# An antibody Fv against a peptidylprolyl isomerase

The starting design was an antibody Fv that sat against a eukaryotic peptidylprolyl isomerase mainly through its heavy chain (HC), with a smaller contribution from its light chain (LC). All structures and binding effects here were computed, and none has been tested by experiment.

Target: MGVEKEVIQAGTGPKPVPGQNVTVHCTGYGKNGDLSQKFWSTKDPGQQPFTFKIGQGQVIKGWDEGVLGMQLGEVARLRCTPDYAYGAGGFPAWGIQPNSALVFEIEVLRAQ

Starting design: VH: QVQLQESGPGLVKPSETLSLTCTVSGFSLSSYYLHWVRQAPGKGLEWLGVIFSNGRKFYNTPFTSRLTISVDTSKNQFSLKLSSVTAADTAVYYCARGDGSALYHWGQGTLVTVSS VL: EIVLTQSPDFQSVTPKEKVTITCRASQSVKNYLHWYQQKPDQSPKLLIKHASTLLSGIPSRFSGSGSGTDFTLTINSLEAEDAATYYCQQSMFLPFTFGQGTKLEIK

Co-folded model of the target and the binder:
């Protein structure tokens, strides 16, 4: 399974339906293979919450599949295999090595 | 078949905002990096920034106050806005798809001229 | 910011000769160095990634070598269609940077 979810804080209401726009905050972990080390957050300077159309293959697979299982206001950790995250090539300049498994801590802010 | 196509106004007045769209087809936006690169007439290539399919982005340092790169997943488009333009921003603007290192699919480019 | 310095800036060459273009990085970029060809009025085309990996469909007369700070693009037997500007680009550090370009013309 390419993404596994661990609930950190329960949300309320229905889960997103494929085709809805979902807005999230996210913090990513796994810099240089160390899952305790942050590599990026939508809360960092110059970043912002991200809105995407869920279930349409338009974001990384870990988010597209993992966030479908999350209610509004839920905070969860998504443990993603490389092909569900930054892929075989990674992004070395961001500290994401090739074939990195990563953890994303995601908060669902809106679903509409 | 992977395709990237830039579009937008070819002429922009000084101090206004340059706005371009890159429309993509032939691939899913997931797991790919979308870049903007420009080339002033007769000059070399200048990398502007990147956005990934999880919203993560980085802008080249001279542009951090003026540049916005975004993606609209509902339209298979990503965009560039560059505010407060001057004649120095006249260039051919390219969008490109990368694998995290190299830029292996490029649009045909669109010339934007900044002039009164 | 990583500066990539190409040499030469310009070279006029005879067909069938061997051409060597160099790219020197201001600090090590390991093998995260890529080469592009740009013909007049065209988009850049990726030739070689990761210093030495030739892309599918690129003629075998092109090759790349080097690591760290010193890199070389070689065209083993130049053909007329190889007249173009060549750029190196590094992806080890943000921002990504390009060399200033090397223009090849046919004598």
């Amino acid at each position: 399974m390419g993404v596994e979810k661990e609930v950190i804080q329960a949300g309320t209401g229905p889960k997103p339906v494929p085709g809805q726009n979902v807005t999230v905050h996210c913090t990513g972990y796994g810099k240089n293979g160390d899952l305790s080390q942050k590599f990026w957050s939508t809360k960092d300077p110059g970043q912002q919450p991200f809105t995407f159309k869920i279930g349409q293959g338009q974001v990384i697979k870990g988010w597209d599949e993992g966030v479908l299982g999350m209610q509004l206001g839920e905070v969860a950790r998504l443990r993603c295999t490389p092909d569900y995250a930054y892929g075989a090539g990674g992004f070395p300049a961001w500290g994401i090595q090739p074939n990195s498994a990563l953890v994303f801590e995601i908060e669902v802010l809106r679903a509409q | 078949q992977v395709q990237l196509q830039e579009s937008g106004p070819g002429l922009v007045k000084p101090s206004e905002t340059l706005s371009l769209t890159c429309t993509v087809s032939g691939f899913s936006l997931s797991s790919y990096y979308l870049h903007w690169v420009r080339q002033a007439p007769g000059k070399g290539l200048e990398w502007l920034g990147v956005i990934f399919s999880n919203g993560r982005k980085f802008y080249n340092t001279p542009f951090t106050s003026r540049l916005t790169i975004s993606v609209d997943t509902s339209k298979n488009q990503f965009s560039l806005k560059l505010s407060s333009v001057t004649a120095a921003d006249t260039a051919v603007y390219y969008c490109a798809r990368g694998d995290g290192s190299a830029l292996y699919h490029w649009g045909q480019g669109t010339l934007v001229t900044v002039s009164s | 910011e990583i500066v990539l310095t190409q040499s030469p800036d310009f070279q006029s060459v005879t067909p069938k000769e061997k051409v060597t273009i160099t790219c020197r990085a201001s600090q090590s970029v390991k093998n995260y160095l890529h080469w592009y060809q740009q013909k007049p009025d065209q988009s850049p085309k990726l030739l070689i990634k990761h210093a030495s990996t030739l892309l599918s469909g690129i003629p075998s007369r092109f090759s790349g070598s080097g690591s760290g700070t010193d890199f070389t693009l070689t065209i083993n037997s130049l053909e007329a269609e190889d007249a173009a500007t060549y750029y190196c680009q590094q992806s080890m550090f943000l921002p990504f940077t390009f060399g200033q370009g090397t223009k090849l013309e046919i004598k």

Numbering is sequential along each chain. Binder residues carry HC or LC, and unprefixed residues belong to the target.

CDR-H2 lay in an aromatic pocket, where HC F52, HC N54 and HC R56 together met F39, W40, I60, W63, Y86 and W94. Next to it, the target loop from G90 to W94 was held by HC Y33, HC V50, LC Y32, LC L94 and LC F96, most of them gathered around F91. HC L29, HC S30 and framework residue HC T73 lay along Q58 and V59.

## The aromatic pocket and the F91 loop

With HC N54E, predicted binding was essentially unchanged. Glutamate kept the asparagine's hydrogen bond to Y86, added one to the I60 backbone and traded contact with W40 for V59. Nearby, HC R56 gained a hydrogen bond to Y86 but lost its bond to the F39 backbone. Gains and losses may have canceled, and the starting design remained the parent sequence.

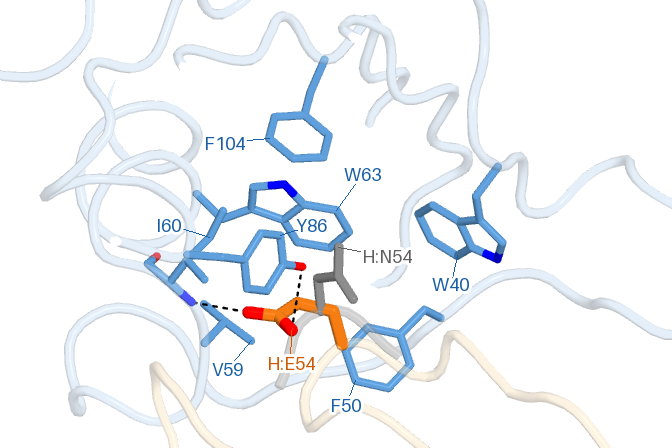
HC N54E among V59, I60, W63 and Y86, with the old side chain in gray, the new one in orange and target residues in blue. Throughout, dashed lines are the polar contacts of just the one model drawn; the text counts only contacts that most of the models share.

LC L94Y had a strongly negative predicted effect. The leucine had rested against F91, A93 and W94, whereas the mutant could not be placed reliably on the target. A rigid, hydroxyl-bearing ring was probably too bulky for that space.

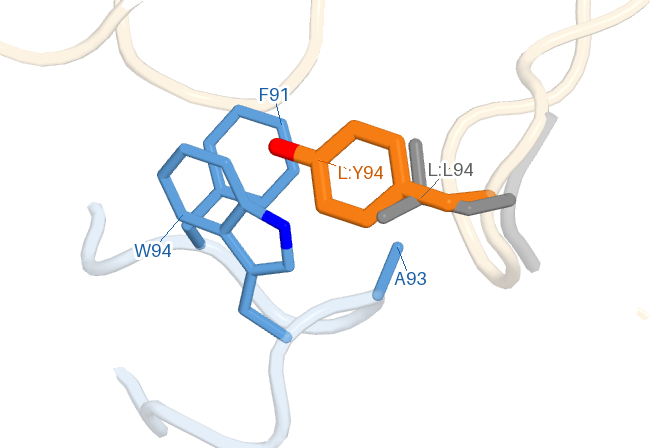
LC L94Y laid onto the parent's pose, beside F91, A93 and W94.

Computed binding fell sharply when HC G55D, HC R56K and HC S101R were combined. In the parent sequence, the glycine grazed W40, Q47 and F50, the arginine lay against F39, W40 and W94, and the serine just reached P92. No dependable pose emerged for the mutant. Aspartate may have crowded the glycine's site, but no single mutation could be blamed.

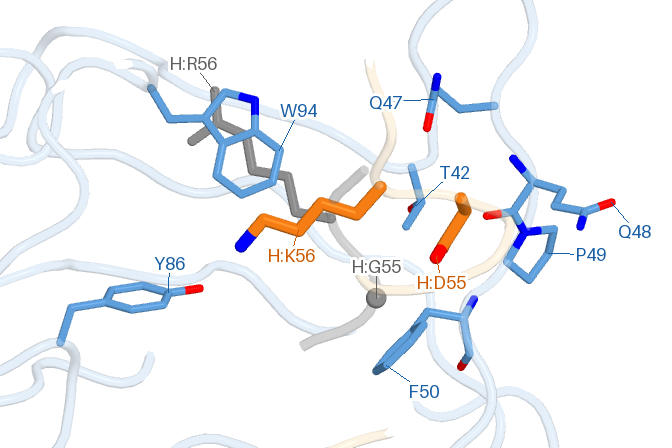
HC R56K and HC G55D with Q47, F50, Y86 and W94.

LC F96D was predicted to destabilize the complex greatly. It removed a ring that had leaned on F91 and left the binding mode uncertain. Burying a carboxylate against a nonpolar side chain is costly, which plausibly added to the loss of aromatic contact.

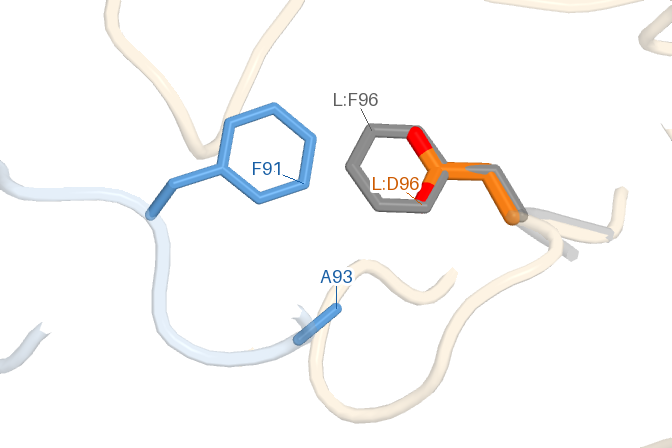
LC F96D laid onto the parent's pose, next to F91 and A93.

HC R56M greatly improved predicted binding, and this mutant became the parent sequence. Methionine gave up the hydrogen bond to the F39 backbone but kept the contacts with F39, W40 and W94. Among several shifts around it, HC F52 moved from I60 to F91, and HC F58 met W94 as HC Y33 and HC V50 left it. A flexible, uncharged side chain probably suited this aromatic wall because it could cover the rings without stripping water from a charge.

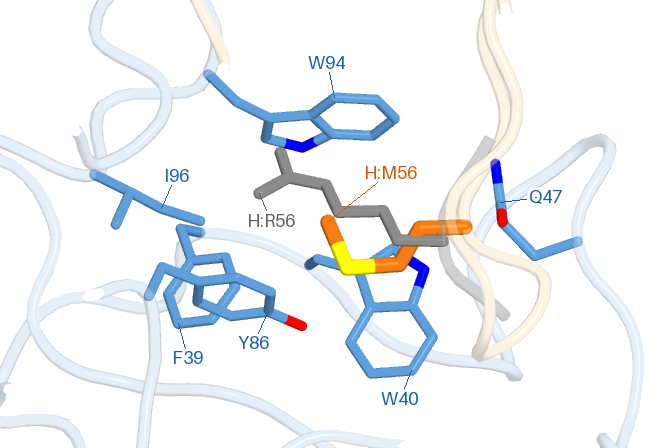
HC R56M with F39, W40, Y86 and W94.

When HC N54E was tried again, now alongside HC M56, computed binding went up and the mutation was carried forward. In this parent sequence, asparagine had touched F50 and W63 and hydrogen-bonded to Y86. Glutamate kept that bond, reached the I60 backbone with another, and lay against V59, I60, W63 and Y86. Its extra length apparently let it bridge the polar groups of an otherwise greasy pocket. The same mutation had been neutral beside HC R56, so its value appeared to depend on its neighbor.

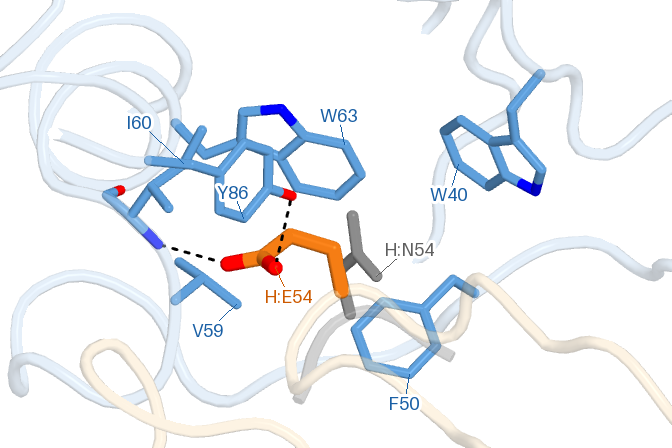
HC N54E with W40, F50, V59, I60, W63 and Y86.

Together, HC F52I, HC S53N and HC M56I reduced predicted binding by a large margin. HC I52 kept F91 but lost Y86 and W94, while HC I56 lost F39 and Y86. HC N53 picked up Y86, evidently without making up the difference. The branched isoleucines may have lacked the reach to line the pocket, though neither was tested alone.

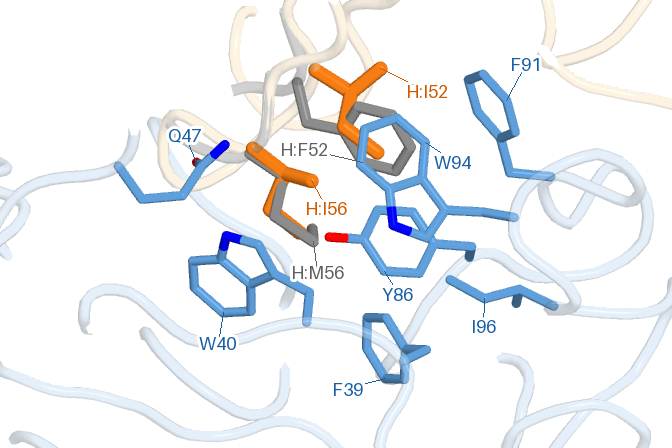
HC M56I and HC F52I with F39, W40, Y86, F91 and W94.

For HC Y33L with HC M56F and HC F58Y, the predicted effect was negative. Leucine still touched F91 but lost the tyrosine's contact with Y86 and its hydrogen bond to the G90 backbone. HC F56 extended to W63 and F104, HC Y58 stayed on W94, and the backbone of HC K57 lost its bond to Q47. Reaching further into the pocket thus brought no net gain in this combination.

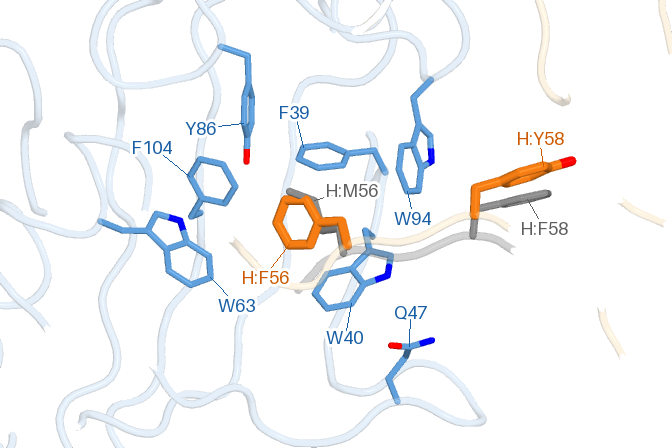
HC M56F and HC F58Y with F39, W40, W63, W94 and F104.

## CDR-L3 and its heavy-chain neighbors

LC L94F sent computed binding steeply down. The Fv adopted a different pose, in which phenylalanine touched F91 but no longer A93 or W94. As with tyrosine, the likely explanation was that an aromatic ring could not fit where leucine did.

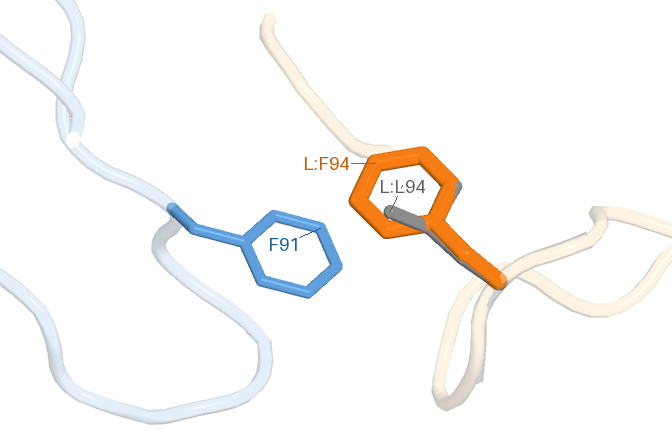
LC L94F beside F91, with the old binder laid onto the new pose.

The mutant carrying HC V50I, HC M56W and LC S91M was predicted to form a far less stable complex. Before mutation, the valine had contacted F91, the methionine had lined the aromatic wall and the serine had skimmed A93. All three replacements were larger, so overcrowding was plausible, but the pose was too uncertain to locate any clash.

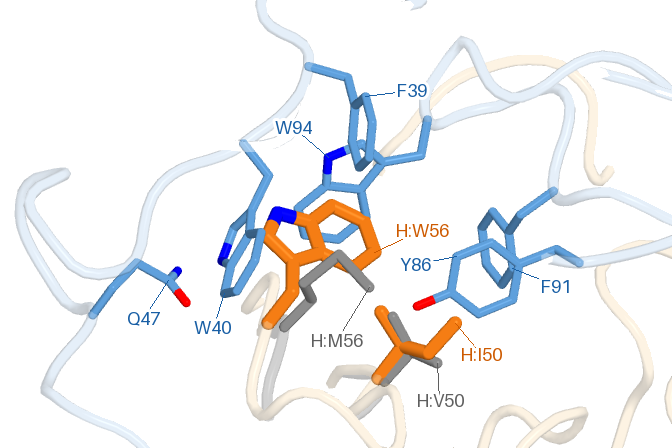
HC M56W and HC V50I laid onto the parent's pose, with F39, W40, F91 and W94.

Predicted binding was also much reduced by LC S91M, LC F93G and LC F96Y. The first two positions had only brushed A93, while LC F96 had supported F91. The mutant gave no trustworthy pose, so its contacts could not explain the result. Glycine might have loosened CDR-L3, or the added bulk might have disturbed the fit around F91.

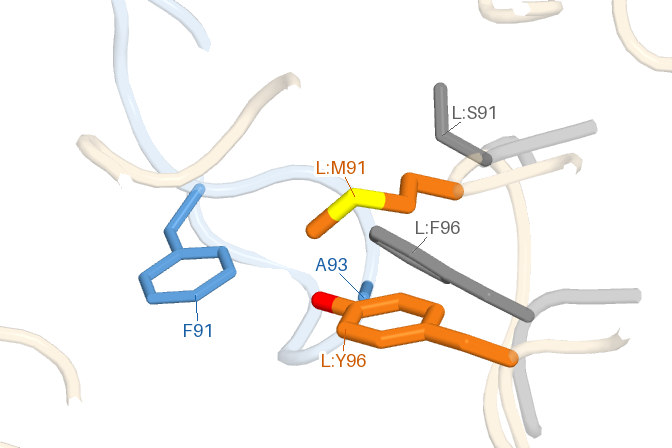
LC F96Y and LC S91M near F91 and A93.

## The pocket and the flanking CDR-H1 and CDR-H3 loops

Combining HC E54F, HC G100N and LC M92V had a large negative effect on predicted binding. Phenylalanine spread across the pocket, adding W40 and F50, but could not make the glutamate's hydrogen bonds to I60 and Y86. HC N100 bonded to the G89 and G90 backbones, and LC V92 remained as peripheral as the methionine. Leaving the pocket's polar groups without their partner may have outweighed the new contacts.

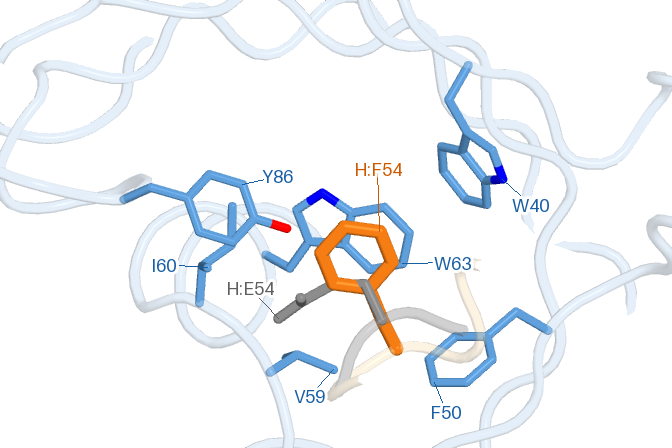
HC E54F among W40, F50, V59, I60, W63 and Y86.

HC Y33A, HC G55F and LC F93Y were jointly predicted to destabilize the complex severely. Alanine removed the side chain that had met Y86, G90 and F91, and phenylalanine put a large ring where glycine had sat close to Q47 and F50. LC F93 had made only glancing contact with A93. With no reliable pose, either heavy-chain mutation remained a reasonable suspect.

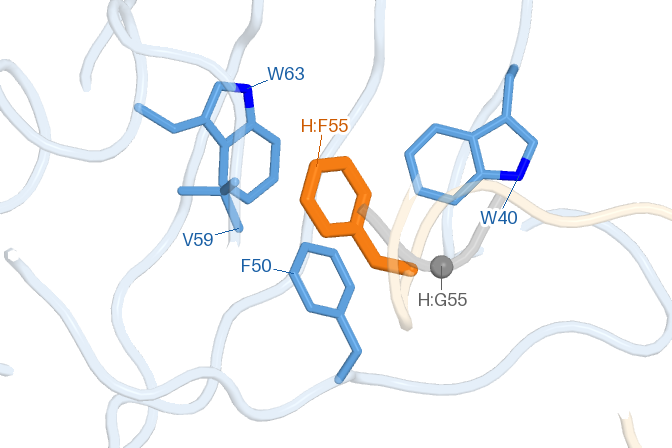
HC G55F with W40, F50, V59 and W63.

Computed binding dropped far below that of the parent sequence with HC S28N, HC E54D and HC S101F. Aspartate held on to W63 and the Y86 hydrogen bond but no longer reached V59 or I60, suggesting that side-chain length mattered as well as charge. HC N28 lost the serine's bond to the G57 backbone. HC F101 settled against G89 and P92, while HC Y33 lost its bond to G90.

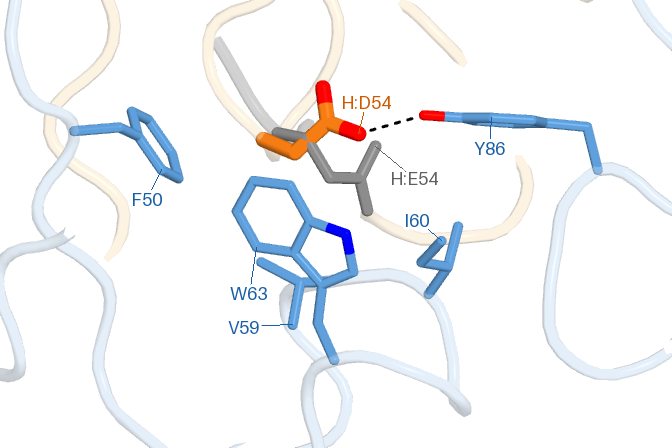
HC E54D with F50, V59, I60, W63 and Y86.

With HC S30R, HC S31G and HC Y33F, the predicted effect was positive, and all three were kept. HC S30 had touched V59 and bonded to the G57 backbone. Arginine stretched along G57, V59, I60 and K61, hydrogen-bonded to the V59 backbone and formed a salt bridge with D64 on the adjoining helix. HC G31 lightly touched I60, and HC F33 stayed against Y86 and F91 without the bond to G90. The arginine was the likeliest source of the gain, although no mutant isolated it.

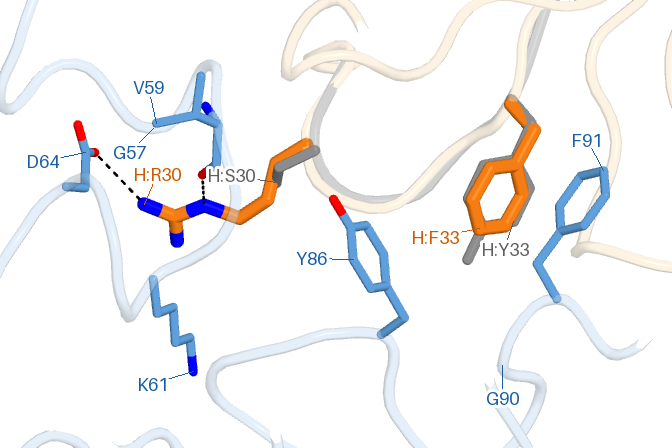
HC S30R and HC Y33F with G57, V59, K61, D64, Y86 and F91.

## The whole interface

The best design carried HC S30R, HC S31G, HC Y33F, HC N54E and HC R56M, with the light chain unchanged. Its predicted binding was much improved over the start, and its interface was modeled with confidence.

Final design: VH: QVQLQESGPGLVKPSETLSLTCTVSGFSLRGYFLHWVRQAPGKGLEWLGVIFSEGMKFYNTPFTSRLTISVDTSKNQFSLKLSSVTAADTAVYYCARGDGSALYHWGQGTLVTVSS VL: EIVLTQSPDFQSVTPKEKVTITCRASQSVKNYLHWYQQKPDQSPKLLIKHASTLLSGIPSRFSGSGSGTDFTLTINSLEAEDAATYYCQQSMFLPFTFGQGTKLEIK

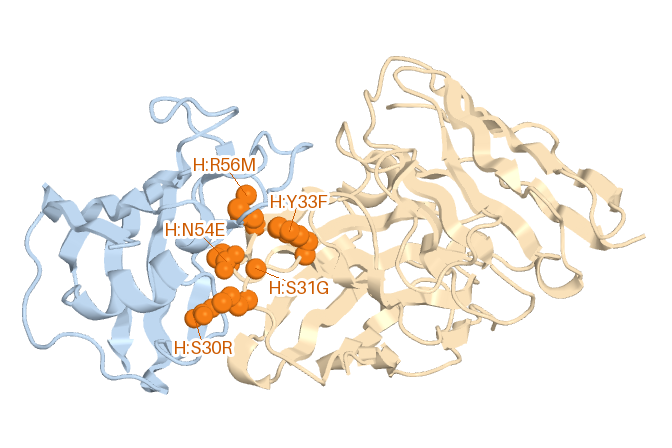
The final complex, with the target in pale blue, the binder in pale orange and the side chains that differ from the start as orange spheres.

In the pocket, the predictions favored flexible, nonpolar HC M56 against F39, W40 and W94, paired with HC E54, which was long enough to bond to both Y86 and the I60 backbone. Around F91 and W94 they favored a close hydrophobic fit, with rings at HC F33, HC F52 and LC F96 and aliphatic side chains at HC V50 and LC L94. At the rim, the favored design offered a long, positive side chain, HC R30, to D64.

The clearest things to avoid were an aromatic replacement for LC L94 and an acidic one for LC F96. On the weaker evidence of combined mutations, the predictions also disfavored adding a side chain at HC G55, shortening HC E54 or removing its carboxylate, and replacing HC M56 with a branched, aromatic or charged residue.